# Side-chain swaps in a minibinder against an oxidoreductase domain

The target is a pyridine nucleotide-disulphide oxidoreductase dimerisation domain-containing protein from Acidiphilium acidophilum.

Target sequence: MNFHGVPYTVFTEPEIAWVGIDQPAALAAGLPAATTRYDYLTDSRAQIYGETDGFIKLVFDTSNGVLLGAQIAGLDAAQVIAPLALAVHAGTTATTLTEMVFPHPMITEGINKAARQFRP

Its site consists mostly of strands and loops, with nonpolar side chains such as Ile16, Trp18 and Phe55 alongside polar Thr12, Arg37 and Lys57. The binder has 71 residues and meets it with two helices and their connecting loop.

Starting binder: SLIEEVKKLIDKIFKIMVQSDNDSFIKSAKLIGEAYSIIRRIERRGSSSRLERELRRIKEELKRLLEELQQ

This is the structural model for those sequences.
Amino acid sequence: MNFHGVPYTVFTEPEIAWVGIDQPAALAAGLPAATTRYDYLTDSRAQIYGETDGFIKLVFDTSNGVLLGAQIAGLDAAQVIAPLALAVHAGTTATTLTEMVFPHPMITEGINKAARQFRP
Amino acid sequence: SLIEEVKKLIDKIFKIMVQSDNDSFIKSAKLIGEAYSIIRRIERRGSSSRLERELRRIKEELKRLLEELQQ
Repeated sequence: MNFHGVPYTVFTEPEIAWVGIDQPAALAAGLPAATTRYDYLTDSRAQIYGETDGFIKLVFDTSNGVLLGAQIAGLDAAQVIAPLALAVHAGTTATTLTEMVFPHPMITEGINKAARQFRP
Repeated sequence: SLIEEVKKLIDKIFKIMVQSDNDSFIKSAKLIGEAYSIIRRIERRGSSSRLERELRRIKEELKRLLEELQQ
């Protein structure tokens, strides 16, 4: 099932980006949902740049593990949302995101780490 | 000025969005984006009565959002 894979950005400082739906919207649509979070405070790339205010949130359907949406505030949010937009478009699951290898140190590895927190 | 007041409200909302698991993320982001769009138009083209009226409306919406987030 492909759910709204169009990403949005606001070019504030820090940047804001999102794709798909957040957890309240998923629950209102009758979908069981859970949110996981990766904090930039722990991210190696964000630490190198001294830009550690931020997060990646992933919203998963708990019945099948499908990524329903993502929200990012922080350094390079507009760049990091791009693979998440593809993932939402493709109906990608938490399992796939957990199995993927992301370059290190890059903020996109937070996608893998946030996905690992998902417990159906 | 009105722009500075709006920017201060945005900064406060940002800190809450970063520091908490607030479930109003998309609503907040859209309102912030709308505010930035108006501010950029004023900065590029100068103010007008219409743009000031729109920015005052958004200022009040940002105040309401901030009050909701601080509960």

All structures and binding changes here are computational predictions, not observations. Every swap is made in the binder, and each trial is compared with the baseline, the best design so far.

## Asp23Thr + Lys30Arg

Q: Asp23, in the binder's loop, rests on target Pro24, and Lys30, in helix 2, on target Trp18. What do threonine and arginine do?

A: Computed binding stays about level, and the baseline stands. Thr23 only grazes the proline, while Arg30 still lies against the tryptophan, probably because it shares lysine's long stem.

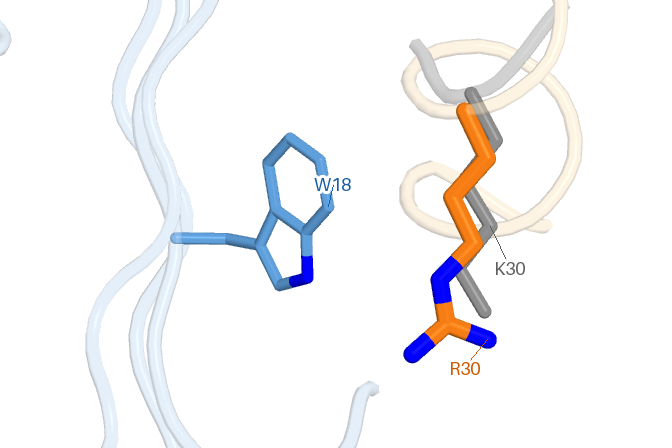
Lys30Arg beside target Trp18, with the old side chain gray, the new one orange and target residues blue. The close-ups each come from a single predicted structure, whose polar contacts are dashed; the description keeps to bonds found in a majority of the models.

## Asp21Tyr + Ile32Val

Q: Loop residue Asp21 forms a salt bridge with target Arg37, and Ile32 in helix 2 brushes target Val10, Thr12 and Ile16. How do these swaps fare?

A: The modelled interface is essentially unchanged, so neither is kept. Val32 brushes only Thr12. Tyr21 packs against the arginine, which may offset the lost bridge.

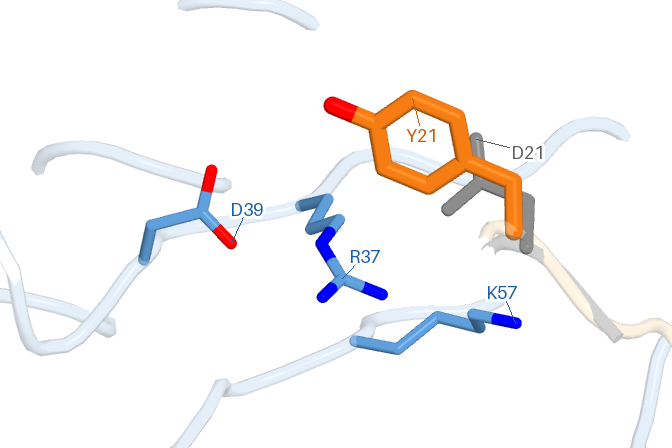
Asp21Tyr with target Arg37, Asp39 and Lys57.

## Ser20Ala + Tyr36Met

Q: Loop residue Ser20 lightly touches target Arg37 and Lys57, while Tyr36 in helix 2 leans on target Thr12. What if both lose their hydroxyls?

A: Computed binding drops sharply, and no reliable pose emerges. Serine may help shape the loop, but the two swaps cannot be separated here.

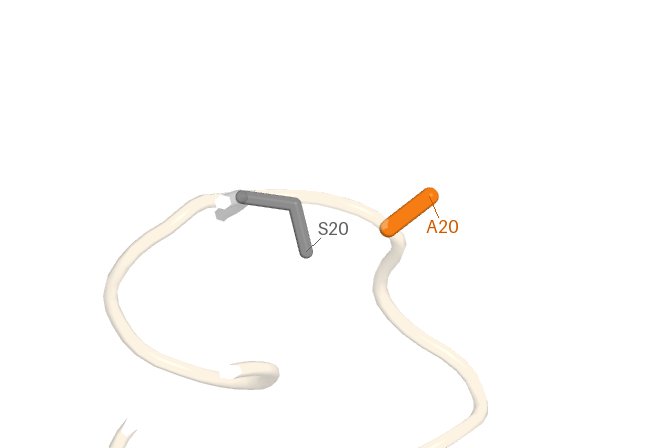
Ser20Ala, with no target residue near enough to draw.

## Asp11Arg + Ser37Thr

Q: Neither Asp11 in helix 1 nor Ser37 in helix 2 touches the target consistently. Does changing them matter?

A: The modelled interface improves, and this becomes the baseline. Both positions remain out of contact, though binder Asn22 gains a backbone hydrogen bond to target Lys57. Any effect is presumably indirect.

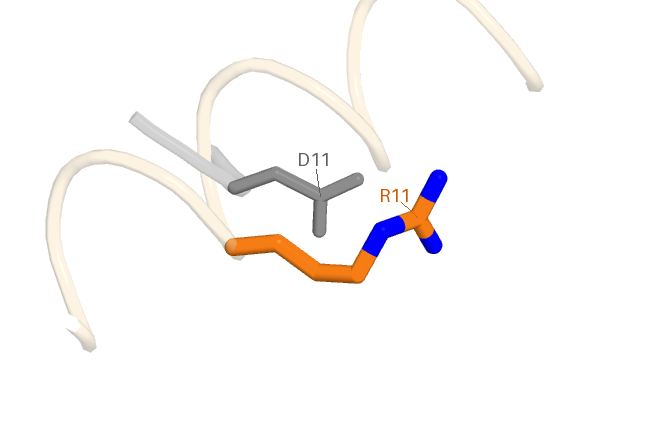
Asp11Arg, with no target residue within drawing range.

## Phe25Trp + Ile26Thr

Q: In helix 2, Phe25 nestles among target Ile16, Trp18, Phe55, Gln71 and Ile72, and Ile26 meets target Trp18 and Asp22. What comes of a larger ring and a polar neighbor?

A: Computed binding goes down, and the pair is dropped. Trp25 keeps the same partners, while Thr26 hydrogen-bonds to Asp22 but leaves Trp18. The new bonds may not repay the lost nonpolar packing, or the ring may fit less well.

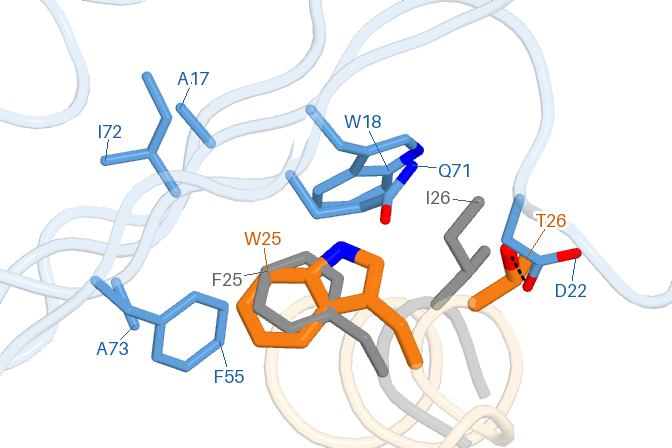
Phe25Trp + Ile26Thr among target Trp18, Asp22, Phe55 and Ile72.

## Ala29Met + Lys30Ile

Q: Ala29 and Lys30 both lie against target Trp18. How does more nonpolar bulk suit that spot?

A: The modelled interface deteriorates badly, leaving no dependable pose. Methionine may crowd a space that only fits alanine, though branched Ile30 could also be responsible.

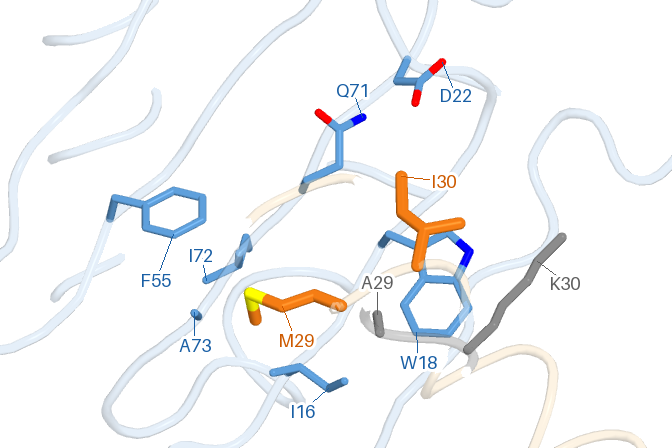
Ala29Met + Lys30Ile near target Ile16, Trp18 and Phe55.

## Leu31Val + Tyr36Met

Q: In helix 2, Leu31 has no lasting target contact, and Tyr36 now sits against target Phe11 and Thr12. What happens with this pairing?

A: Computed binding rises greatly, giving a new baseline. Val31 stays out of contact, and Met36 keeps Thr12. Binder Met17 gains target Ile16, while binder Phe25 loses target Trp18. Flexible methionine may let the helices settle better, although valine could contribute. Since Tyr36Met is tolerated here, Ser20Ala becomes the likelier cause of the earlier collapse.

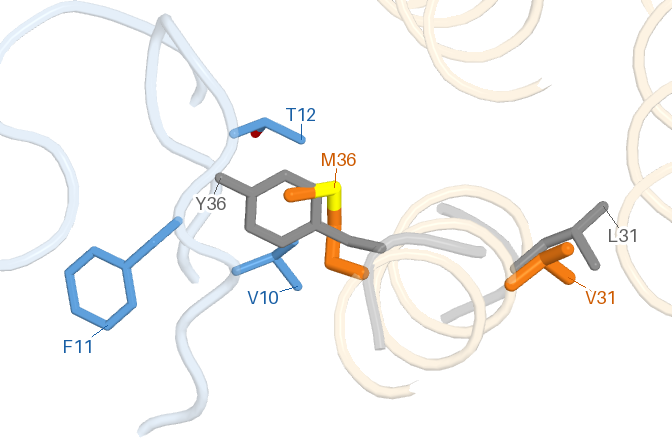
Leu31Val + Tyr36Met, with target Val10, Phe11 and Thr12.

## Val18Asn + Ile32Tyr

Q: Val18 in helix 1 packs against target Asp53 and Gly54 and makes a backbone hydrogen bond to target Arg37. Ile32 now meets target Ile16. What do more polar residues bring?

A: A steep fall in computed binding leaves the baseline in place. Asn18 keeps the backbone bond but moves to target Phe55, and Tyr32 stays on Ile16. Binder Phe14 and Met17 both lose Ile16, which may outweigh the polar contacts gained around the loop.

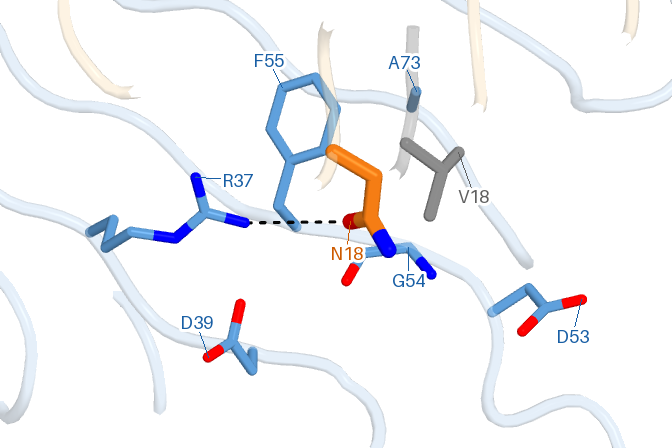
Val18Asn with target Arg37, Asp53, Gly54 and Phe55.

## Phe25Tyr + Ile26Val

Q: Phe25 touches target Ile16, Phe55, Gln71 and Ile72, while Ile26 touches target Trp18 and Asp22. What follows from adding a hydroxyl and trimming a methyl?

A: The modelled interface deteriorates severely, so both are discarded. Val26 keeps its partners. Tyr25 hydrogen-bonds to the backbone of target Ala17 and Ile72 and gains Trp18, but it and binder Met17 lose Ile16. Accommodating the hydroxyl may pull the binder away from that nonpolar contact.

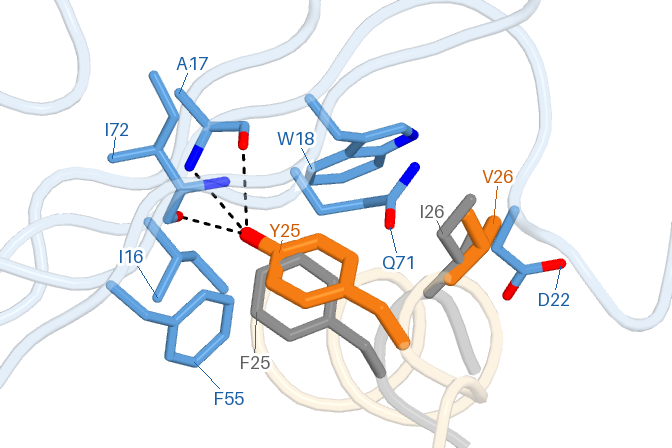
Phe25Tyr + Ile26Val among target Ile16, Ala17, Trp18 and Ile72.

## Lys7Arg + Phe14His

Q: In helix 1, Lys7 makes no regular target contact, and Phe14 covers target Pro14, Ile16 and Ala73. How do arginine and a smaller, polar ring compare?

A: Computed binding goes up, and both swaps join the baseline. Arg7 remains out of contact. His14 packs along target Thr12, Glu13 and Pro14, hydrogen-bonding to Thr12 and the Pro14 backbone. A ring with polar nitrogens plausibly suits this loop, even though binder Val18 loses its bond to target Arg37.

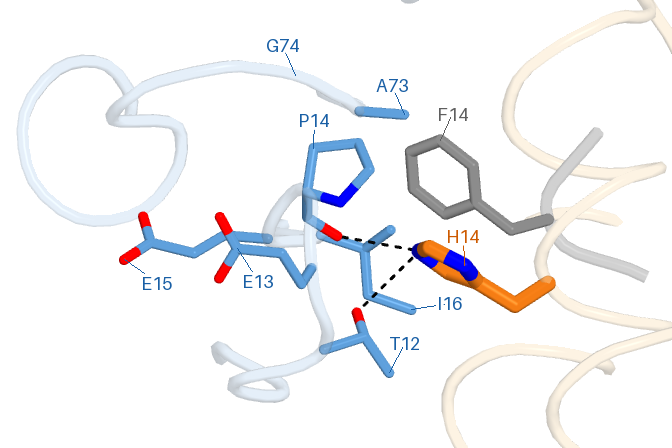
Phe14His beside target Thr12, Glu13 and Pro14.

## Lys15Arg + Lys27Glu

Q: Lys15 in helix 1 and Lys27 in helix 2 both lack steady target partners. What if one keeps its charge and the other reverses it?

A: Computed binding plunges, and the lysines stay. Neither replacement finds a partner, but the pose shifts and binder His14 loses its hydrogen bonds. Local contacts do not explain the shift.

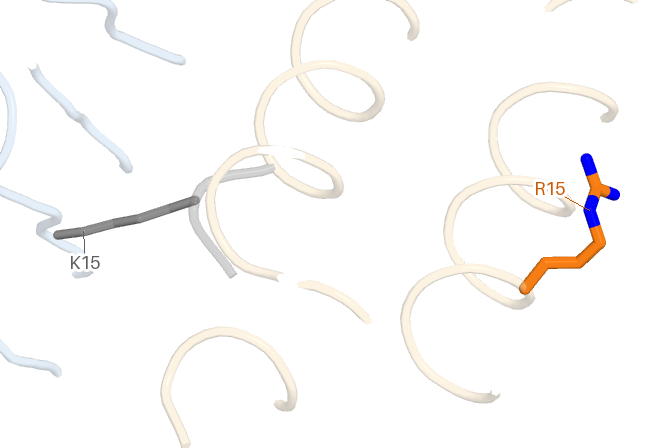
Lys15Arg, with no target residue close enough to show.

## Ile10Ala + His14Phe

Q: Ile10 in helix 1 has no persistent target contact, while His14 hydrogen-bonds to the target's Thr12 loop. What does phenylalanine do alongside alanine?

A: The modelled interface deteriorates markedly, and the baseline holds. Phe14 returns to target Pro14, Ile16 and Ala73 without those hydrogen bonds. This supports a role for histidine, though Ala10, still away from the target, might also weaken the binder's own packing.

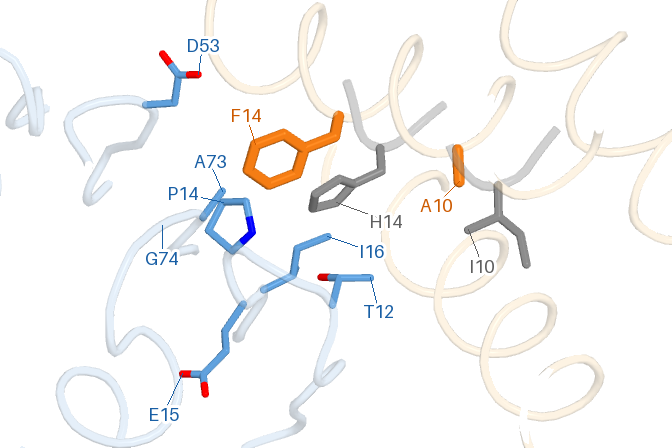
Ile10Ala + His14Phe, with target Thr12, Pro14, Ile16 and Ala73.

## Asn22Asp + Ala29Ile

Q: Asn22 in the binder's loop just reaches target Lys57, and Ala29 faces target Trp18. What do a negative charge and a branched side chain do?

A: Computed binding falls a long way, with no trustworthy pose. Both larger residues tried at position 29 accompany a collapse, suggesting tight space, although neither is tested alone.

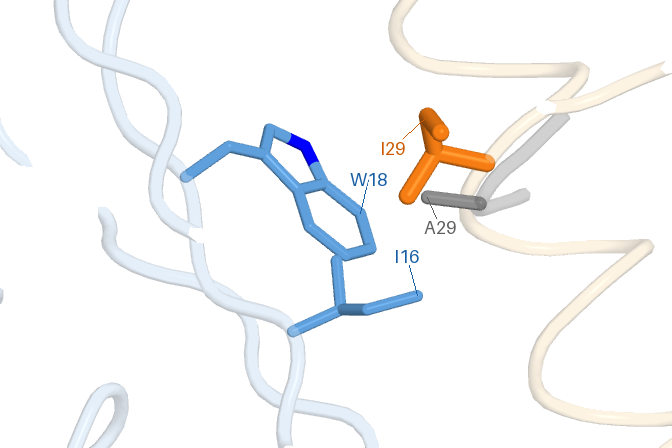
Ala29Ile beside target Ile16 and Trp18.

## Asp23Asn + Met36Gln

Q: Asp23 rests on target Pro24, and Met36 now lies on target Val10 and Thr12. How do two amides fare?

A: The modelled interface deteriorates drastically, and the pose is uncertain. Polar glutamine may be a poor partner for the valine, or the loop may miss its aspartate.

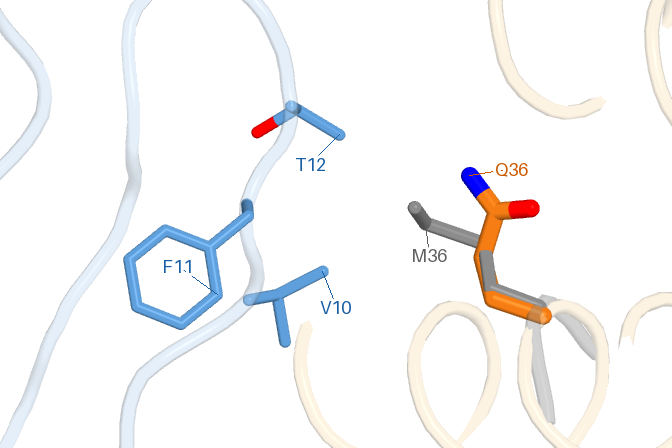
Met36Gln with target Val10, Phe11 and Thr12.

## Val18Ile + Asp23Tyr

Q: Val18 now sits against target Pro14 and Asp53, and Asp23 against target Pro24. What happens when both grow?

A: Computed binding goes down heavily, so neither is retained. The pose shifts, Ile18 loses steady contact, Tyr23 only skims the proline, and binder His14 loses its hydrogen bonds. The added bulk may push the binder out of position.

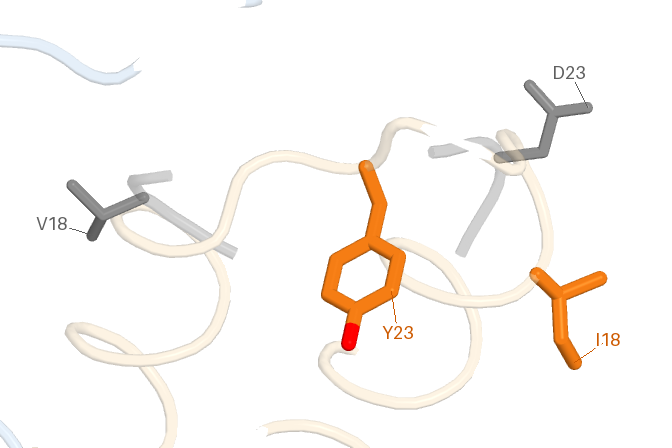
Val18Ile + Asp23Tyr, with no target residue near enough to draw.

## Ile26Tyr + Met36Trp

Q: Ile26 touches target Trp18, Asp22 and Gln71, and Met36 touches target Val10 and Thr12. What do aromatic rings offer?

A: The modelled interface deteriorates greatly, and the baseline is unchanged. Tyr26 adds target Ile21 and a hydrogen bond to the target Gly20 backbone, while Trp36 adds target Phe11. However, binder Phe25 loses target Ala73 and binder Lys30 loses target Trp18. The rings may gain their contacts at their neighbors' expense.

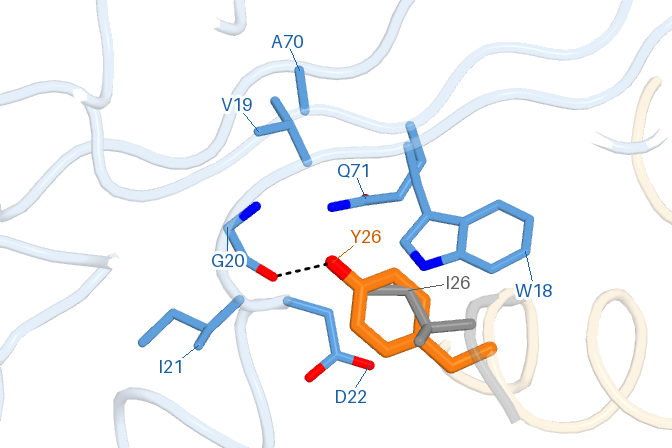
Ile26Tyr beside target Trp18, Gly20, Ile21 and Asp22.

## What this target asks of a binder

The best design carries Lys7Arg + Asp11Arg + Phe14His + Leu31Val + Tyr36Met + Ser37Thr. Its computed binding is far above the starting design's, and its interface is confidently predicted.

Final binder: SLIEEVRKLIRKIHKIMVQSDNDSFIKSAKVIGEAMTIIRRIERRGSSSRLERELRRIKEELKRLLEELQQ

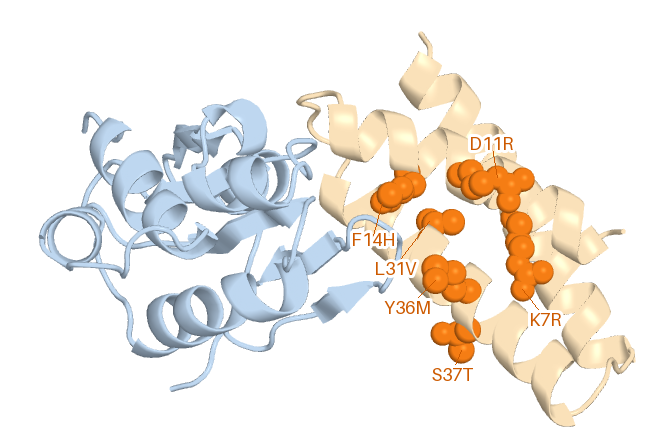
The whole final complex, with the target pale blue, the binder pale orange and the changed side chains as orange spheres.

The predictions favor a closely fitted nonpolar center. Binder Phe25 sits among target Ile16, Phe55, Gln71, Ile72 and Ala73, with binder Met17 also on Ile16. Target Trp18 is covered by the binder's aliphatic Ile26, small Ala29 and long-stemmed Lys30.

Around that center, they favor a hydrogen-bonding histidine at binder position 14 for the target's Thr12 loop, a compact valine at 18, and a flexible methionine at 36 against target Val10 and Thr12. Binder Asp21 pairs with target Arg37 and Lys57, although tyrosine appears tolerable there.

They disfavor extra bulk at binder positions 18, 25, 26 and 29, glutamine or tryptophan at 36, and probably the loss of Ser20. Because swaps come in pairs, each preference is an inference. Across the trials, new hydrogen bonds often fail to raise computed binding when existing packing is lost, and even residues away from the target can alter the modelled pose.